Biochemist: Which surface of the target does this nanobody cover?

Structural biologist: The target is a DUF982 domain-containing protein from Hyphomicrobiales, and the nanobody covers a mostly helical face, flanked by a strand and the N-terminal loop. The structures and binding effects, however reasonable they seem, are all computed rather than measured.

Biochemist: Here is the target sequence: MQQQDRPEASQIVWLTPVDLHIEGQGHRILRGPCDALCYLVHEWSSIHGLYYERAKQSCIEALHHTRCAEEARRDVLSAVEHSADQTSH

And the starting nanobody: QVQLVESGGGLVQAGGSLRLSCAASGSGFYFLSMGWYRQAPGKQRDFLAVITFAGSKRYADSVKGRFTISRDNAKNTAYLQMNSLKVEDTAVYYCAALSLERLDKLYWGQGTQVTVSS

Modelled complex:
Amino acid sequence: MQQQDRPEASQIVWLTPVDLHIEGQGHRILRGPCDALCYLVHEWSSIHGLYYERAKQSCIEALHHTRCAEEARRDVLSAVEHSADQTSH
Amino acid sequence: QVQLVESGGGLVQAGGSLRLSCAASGSGFYFLSMGWYRQAPGKQRDFLAVITFAGSKRYADSVKGRFTISRDNAKNTAYLQMNSLKVEDTAVYYCAALSLERLDKLYWGQGTQVTVSS
Repeated sequence: MQQQDRPEASQIVWLTPVDLHIEGQGHRILRGPCDALCYLVHEWSSIHGLYYERAKQSCIEALHHTRCAEEARRDVLSAVEHSADQTSH
Repeated sequence: QVQLVESGGGLVQAGGSLRLSCAASGSGFYFLSMGWYRQAPGKQRDFLAVITFAGSKRYADSVKGRFTISRDNAKNTAYLQMNSLKVEDTAVYYCAALSLERLDKLYWGQGTQVTVSS
């Protein structure tokens, strides 16, 4: 793994941060795919369904510059949305 | 191959403090985040704290105010300062890290035992 990729990966940001309101824990601000990936692998407590795996892969690809960062943002939002929908059933 | 090594565990009286360290073996690795978890006998592994490369920190509610995570990016080392320890903090403590080399899952340490006696 190249040392030079670290600064570029951490600099990838979304035009609009994702603001997650987690019951009992307040706001979680995700500023880009790096923040989102850290959230998904460390803090995600829901089941790992298809939408979760898609979001994770999209963030990974964005960090490798093989996917548009805004596309990863949409996939993260979709995973969060479907997690709430699955838990409401 | 990355290996994470926890140290600093042991036996401590309730109300006491311990500082855990997690060092990565191997050079040149970049960790986007490093975190601490614990697992008591018969329980699931619980998230405790995470720190990003940029220094952003998050804590589980159960340890907020008592535990402090920090990292030394030059040494690829994370620390967990544990104050005001309680008997219910008794567990095996694990370090985990997210590396650029493998973004799809965490590297895990082998764990260090923390035992808090009354």

Numbering is sequential along each chain, with no antibody scheme. Each step edits the parent, the best design so far. What about S33R with E101D?

Structural biologist: S33, in CDR1, lies against target C38 and H42 and hydrogen-bonds to H42. E101, in CDR3, has no lasting contact. The pair gives a large predicted loss, with no reliable binding pose. Arginine may be too bulky for the serine's place, though the edits cannot be separated.

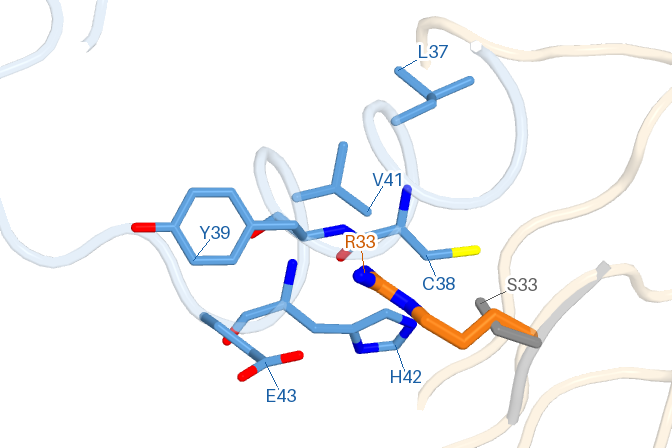
S33R is overlaid on the parent's pose near target C38 and H42, with the old side chain gray, the new one orange and the target blue. Dashes in these pictures mark polar contacts in a single prediction; the description keeps to bonds found in a majority of the models.

Biochemist: And F53W with L100W?

Structural biologist: F53, in CDR2, grazes target R6, while L100, in CDR3, grazes target A9 and H64. This variant is a better predicted binder and becomes the parent. W100 rests against target R6 and A9, whereas W53 finds no steady partner and binder L103 loses target L63. The broad ring at 100 plausibly covers more surface, but neither edit is tested alone.

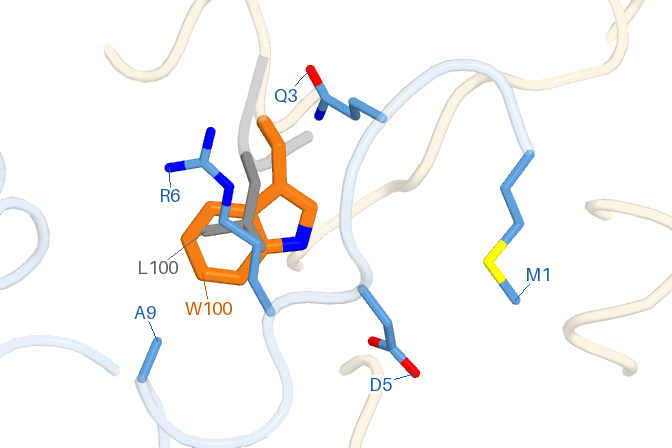
L100W is shown with target D5, R6 and A9.

Biochemist: What follows from W100Y and D104E?

Structural biologist: W100 has those contacts with target R6 and A9, and D104, also in CDR3, makes a backbone hydrogen bond to target K56. Predicted binding is essentially unchanged, so the parent stays. Y100 instead meets target H64 and hydrogen-bonds to the backbone of target L63, which binder L103 touches again. E104 keeps the K56 bond, as expected of a backbone interaction.

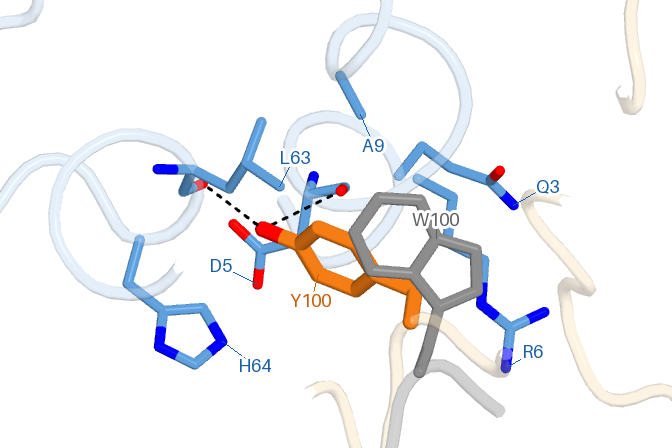
W100Y is shown with target R6, A9, L63 and H64.

Biochemist: How about Y30M and L32P, both in CDR1?

Structural biologist: Y30 only brushes target Q3, and L32 sits against target C34. Together the edits are predicted to weaken binding. M30 reaches target R6 and P7, and binder V50 picks up target C38, but P32 hardly meets C34. Proline may cost both hydrophobic contact and a favorable loop shape.

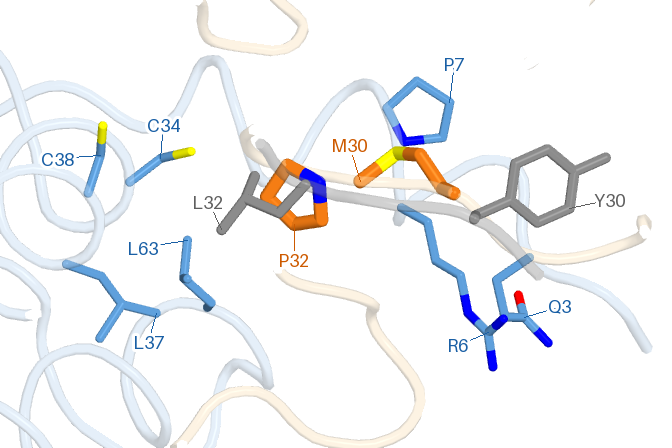
Y30M and L32P are shown with target Q3, R6, P7 and C34.

Biochemist: What do A54D and S56R do in CDR2?

Structural biologist: A54 has no regular partner, and S56 just reaches target R31. The result is a predicted gain, and both edits are carried forward. R56 forms a salt bridge with target D35 and lies along target R31 despite their like charges. D54 skims target S10, and binder R58 adds a hydrogen bond to target Q25. The salt bridge probably helps, and the aspartate may offset the crowded positive charge.

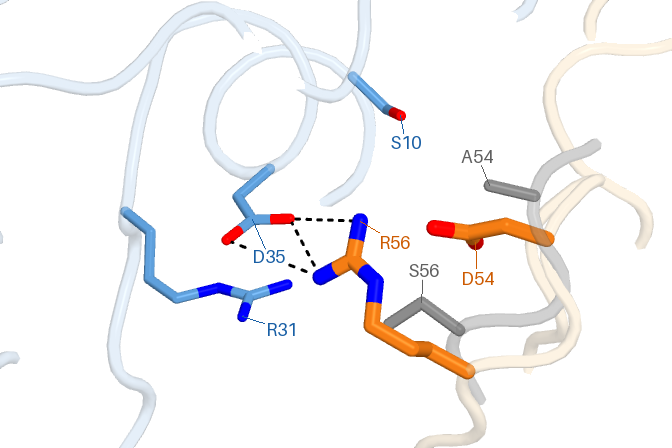
S56R and A54D are shown with target S10, R31 and D35.

Biochemist: And T52S with L103N?

Structural biologist: T52, in CDR2, lightly touches target C38, while L103, in CDR3, rests on target L37 and I60. This step is predicted to impair binding severely. S52 loses its contact, and binder framework residue F47 leaves target H42. N103 still meets L37 and I60, but a polar amide is probably a poor partner for two aliphatic side chains.

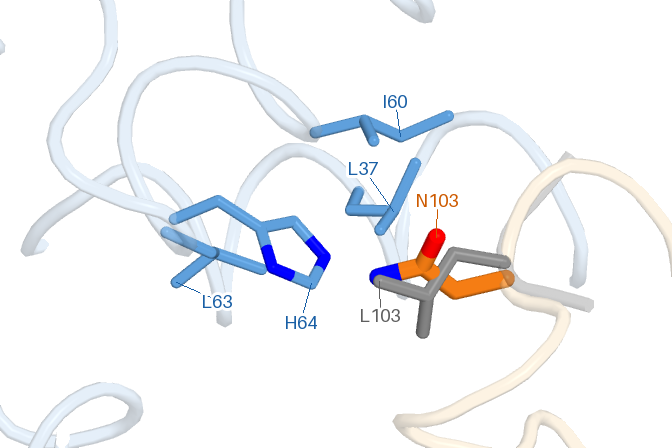
L103N is shown with target L37, I60, L63 and H64.

Biochemist: Suppose CDR2 takes V50T and T52V.

Structural biologist: V50 contacts target H42, and T52 is at the edge of target C38. Predicted binding holds about level, and the parent is kept. T50 retains H42, and V52 grazes target C34 and C38. Binder R56 gains a hydrogen bond to the backbone of target S10, while binder R58 loses its bond to target Q25. Valine and threonine have similar shapes, which may explain the tolerance.

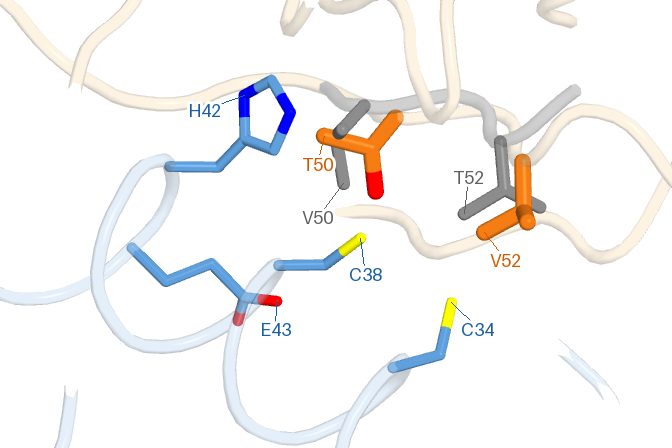
V50T and T52V are shown with target C34, C38 and H42.

Biochemist: What about L32I and L106W?

Structural biologist: In this parent, L32 covers target C34 and C38, and L106, in CDR3, covers target V41 and H42. The variant is a far poorer predicted binder, with no dependable pose. Tryptophan may not fit against the helix, or isoleucine's branching may disturb CDR1.

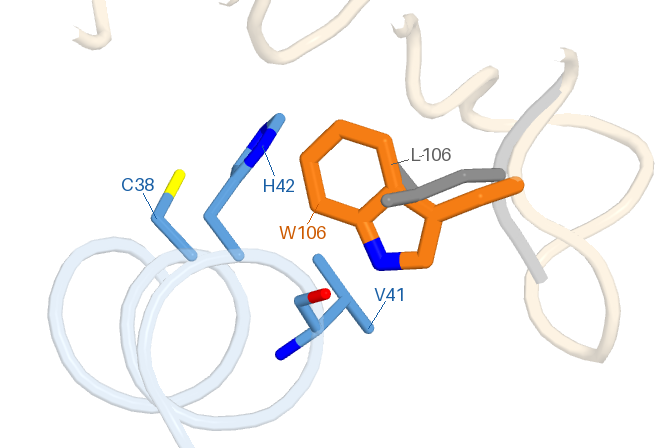
L106W is overlaid on the parent's pose beside target C38, V41 and H42.

Biochemist: And A96S with L103Q?

Structural biologist: A96, at the base of CDR3, brushes target H42, and L103 lies on target L37 and I60. These edits are predicted to destabilize the complex greatly. S96 still brushes H42, and Q103 keeps both neighbors and adds a hydrogen bond to target H64. Binder L98 gains target C38 as binder L32 loses target C34. As with asparagine, burying an amide here may cost more than it returns.

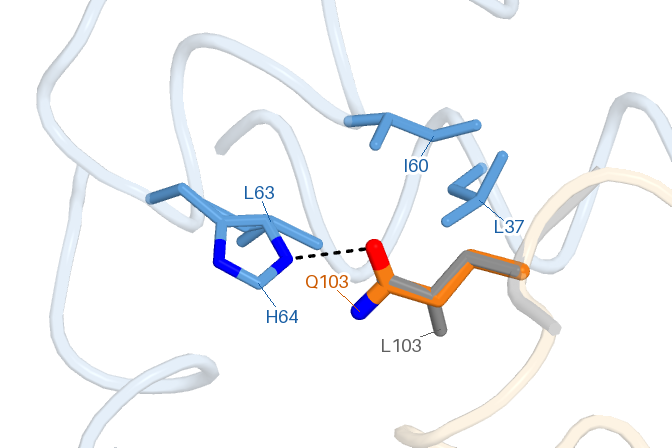
L103Q is shown with target L37, I60, L63 and H64.

Biochemist: How does Y30I fare alongside L106G?

Structural biologist: Y30 now leans on target R6, and L106 on target V41 and H42. The predicted loss is large, and no trustworthy pose emerges. Glycine removes the side chain covering V41, so position 106 may need something of leucine's size, although Y30I could also be responsible.

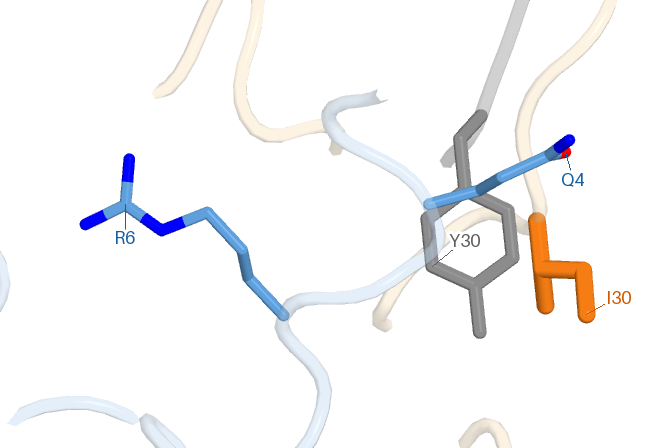
Y30I is shown with target Q4 and R6.

Biochemist: What happens with W53S and R58N?

Structural biologist: W53 has settled against target P7 and S10. R58, in CDR2, forms a salt bridge with target E43, hydrogen-bonds to target Q25 and the backbone of Q25 and H27, and lies against the like-charged target R28. The pair is predicted to weaken binding sharply. The nanobody adopts a different pose, with S53 making no steady contact and N58 at target H48. Changing both may remove too much of CDR2's hold.

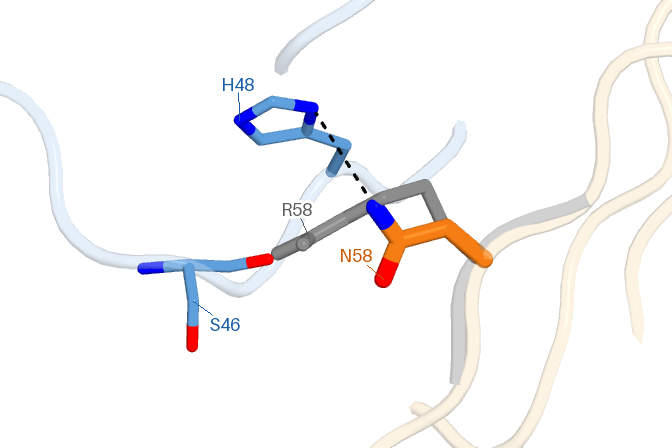
R58N is shown near target S46 and H48, with the old binder overlaid on the new pose.

Biochemist: And W53I with W100E?

Structural biologist: Both tryptophans face the target's N-terminal segment, W53 at P7 and S10, and W100 at R6 and A9. Replacing them brings a heavy predicted loss and leaves the pose uncertain. The aromatic surfaces may hold that segment in a way that isoleucine and glutamate cannot.

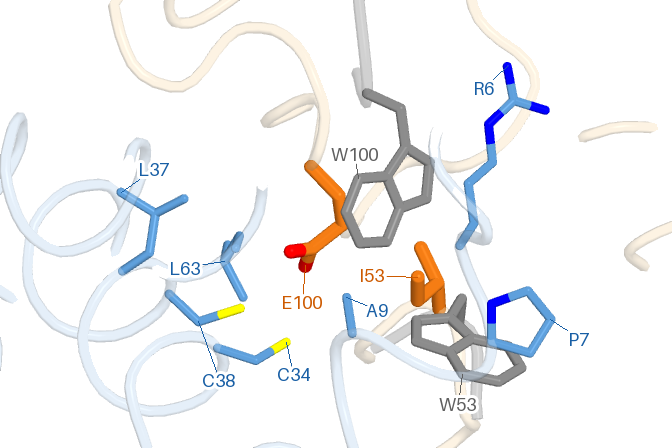
W100E and W53I are overlaid on the parent's pose near target R6, P7 and A9.

Biochemist: What of S33E and D104G?

Structural biologist: S33 touches and hydrogen-bonds to target H42, and D104 has its backbone bond to target K56. This is a much poorer predicted binder, with no convincing pose. Serine's site may be too tight for a long side chain of either charge, and glycine could also loosen CDR3.

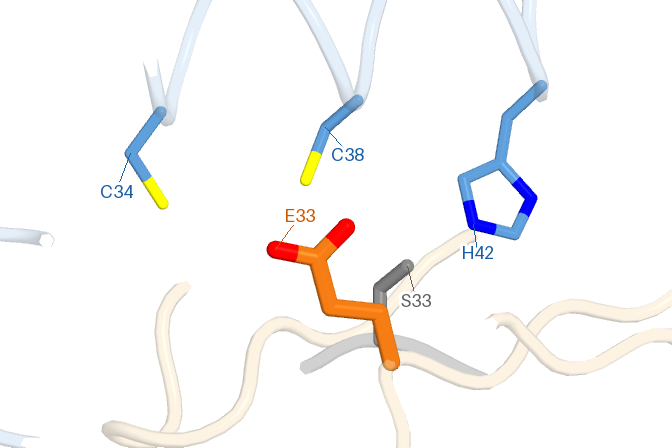
S33E is overlaid on the parent's pose near target C34, C38 and H42.

Biochemist: How about M34Q with R58N?

Structural biologist: M34, in CDR1, has only marginal contact with target H42. R58 has its bonds to target Q25, H27 and E43, and sits beside target R28. The combination is predicted to improve binding and becomes the parent. N58 rests on R28 and hydrogen-bonds to E43, while Q34 remains marginal. Binder Y30 gains target D5, binder S33 gains target C38, and binder D54 forms a salt bridge with target R31. A neutral residue may relieve repulsion from R28, but M34Q could share the credit. The earlier loss with R58N thus seems to depend on its pairing with W53S.

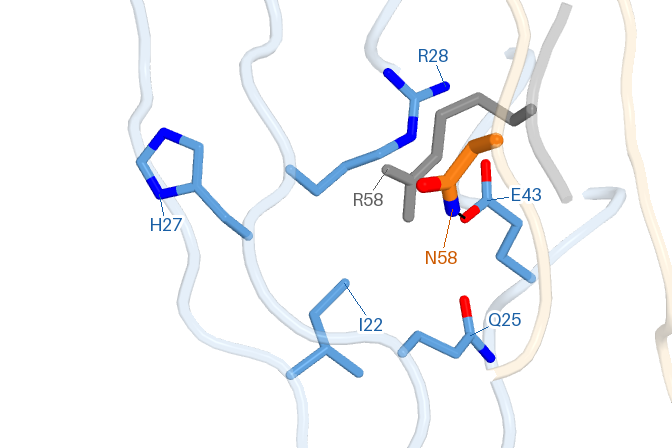
R58N is shown with target Q25, H27, R28 and E43.

Biochemist: And Y30V with L98I?

Structural biologist: Y30 spans target D5, R6 and P7, and L98, in CDR3, sits on target L37, C38 and V41. The step is predicted to impair binding greatly. The pose shifts, V30 scarcely reaches R6, and I98 moves to V41 and H42. Binder S33 also loses target C38, and binder W100 loses target L63. Valine is probably too short, and isoleucine may fit the helix less well.

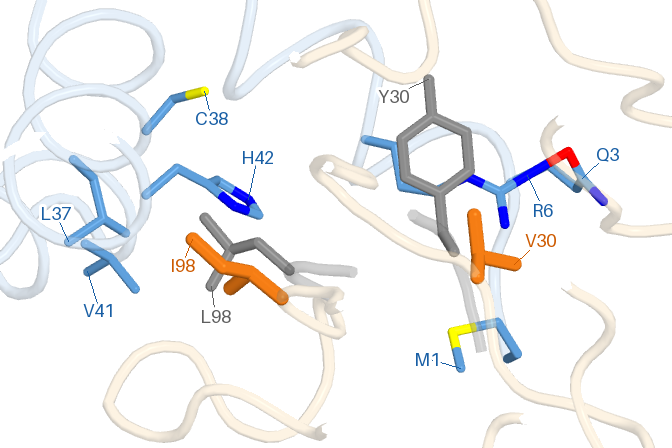
L98I and Y30V are shown with target R6, L37, C38, V41 and H42.

Biochemist: What about Y30L and S33A?

Structural biologist: Y30 covers target D5, R6 and P7, while S33 touches target C38 and hydrogen-bonds to target H42. The outcome is a predicted loss. The nanobody binds in another pose, with L30 lacking a steady partner and A33 grazing target L50. Alanine adds no bulk, so the serine's hydroxyl may matter as well as its size, though the tyrosine is gone too.

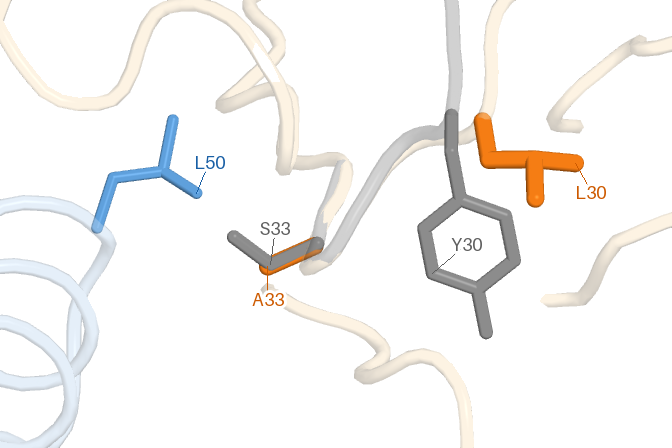
Y30L and S33A are shown with target L50, with the old binder overlaid on the new pose.

Biochemist: And N58Y with L103Y?

Structural biologist: N58 touches target R28 and hydrogen-bonds to target E43. L103 nestles among target L37, I60, L63 and H64. The edits are predicted to destabilize the complex severely. Y58 trades the E43 bond for one to R28, and Y103 keeps all four neighbors. Binder L32, W53 and W100 gain contacts with the target cysteines, but binder Y30 loses target D5, R6 and P7. The larger rings may unsettle the overall fit, though the contacts do not fully explain so large a loss.

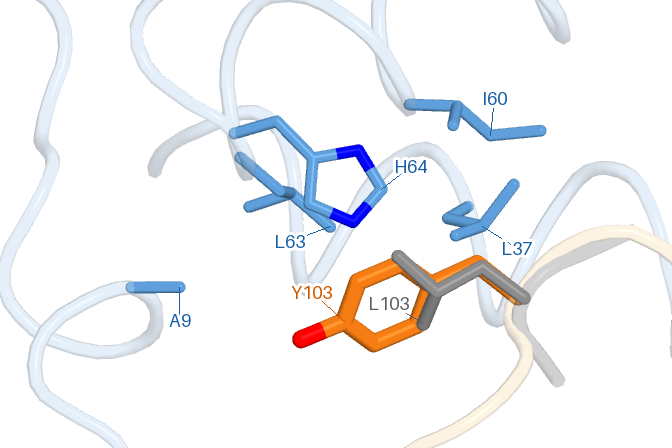
L103Y is shown with target L37, I60, L63 and H64.

Biochemist: Which design comes out best overall?

Structural biologist: The one carrying M34Q, F53W, A54D, S56R, R58N and L100W. It is a far better predicted binder than the start, with a confidently modelled interface.

Its sequence is: QVQLVESGGGLVQAGGSLRLSCAASGSGFYFLSQGWYRQAPGKQRDFLAVITWDGRKNYADSVKGRFTISRDNAKNTAYLQMNSLKVEDTAVYYCAALSWERLDKLYWGQGTQVTVSS

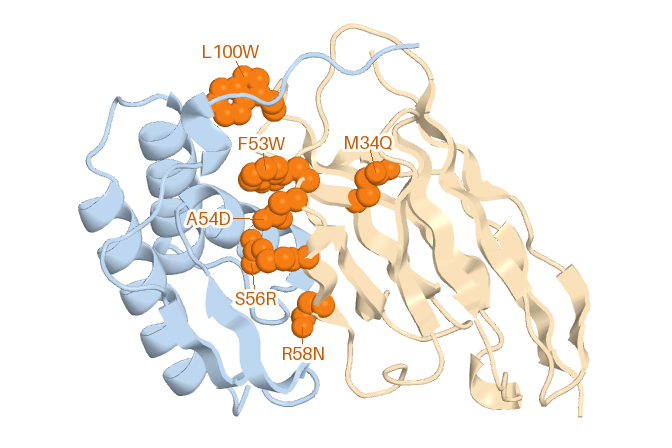
The final complex is shown with the target pale blue, the binder pale orange and the side chains that differ from the start as orange spheres.

Biochemist: So what does this target want from a binder?

Structural biologist: Since the edits come in pairs, preferences at single positions are inferences. The predictions favor leucines at binder positions 32, 98, 103 and 106, covering target C34, L37, C38, V41, I60 and L63. They favor a small hydrogen-bonding serine at 33 against target H42, which binder Y37, F47 and V50 also surround.

Toward the target's N-terminal segment they favor aromatics: tyrosine at binder position 30, tryptophan at 53, and tryptophan at 100, where tyrosine also appears tolerated. At the charged edge, they favor binder D54 facing target R31, binder R56 facing target D35, and a neutral asparagine at 58 beside target R28 and E43.

They argue against amides or tyrosine at binder position 103, long charged residues at 33, glycine or tryptophan at 106, and giving up the aromatic rings.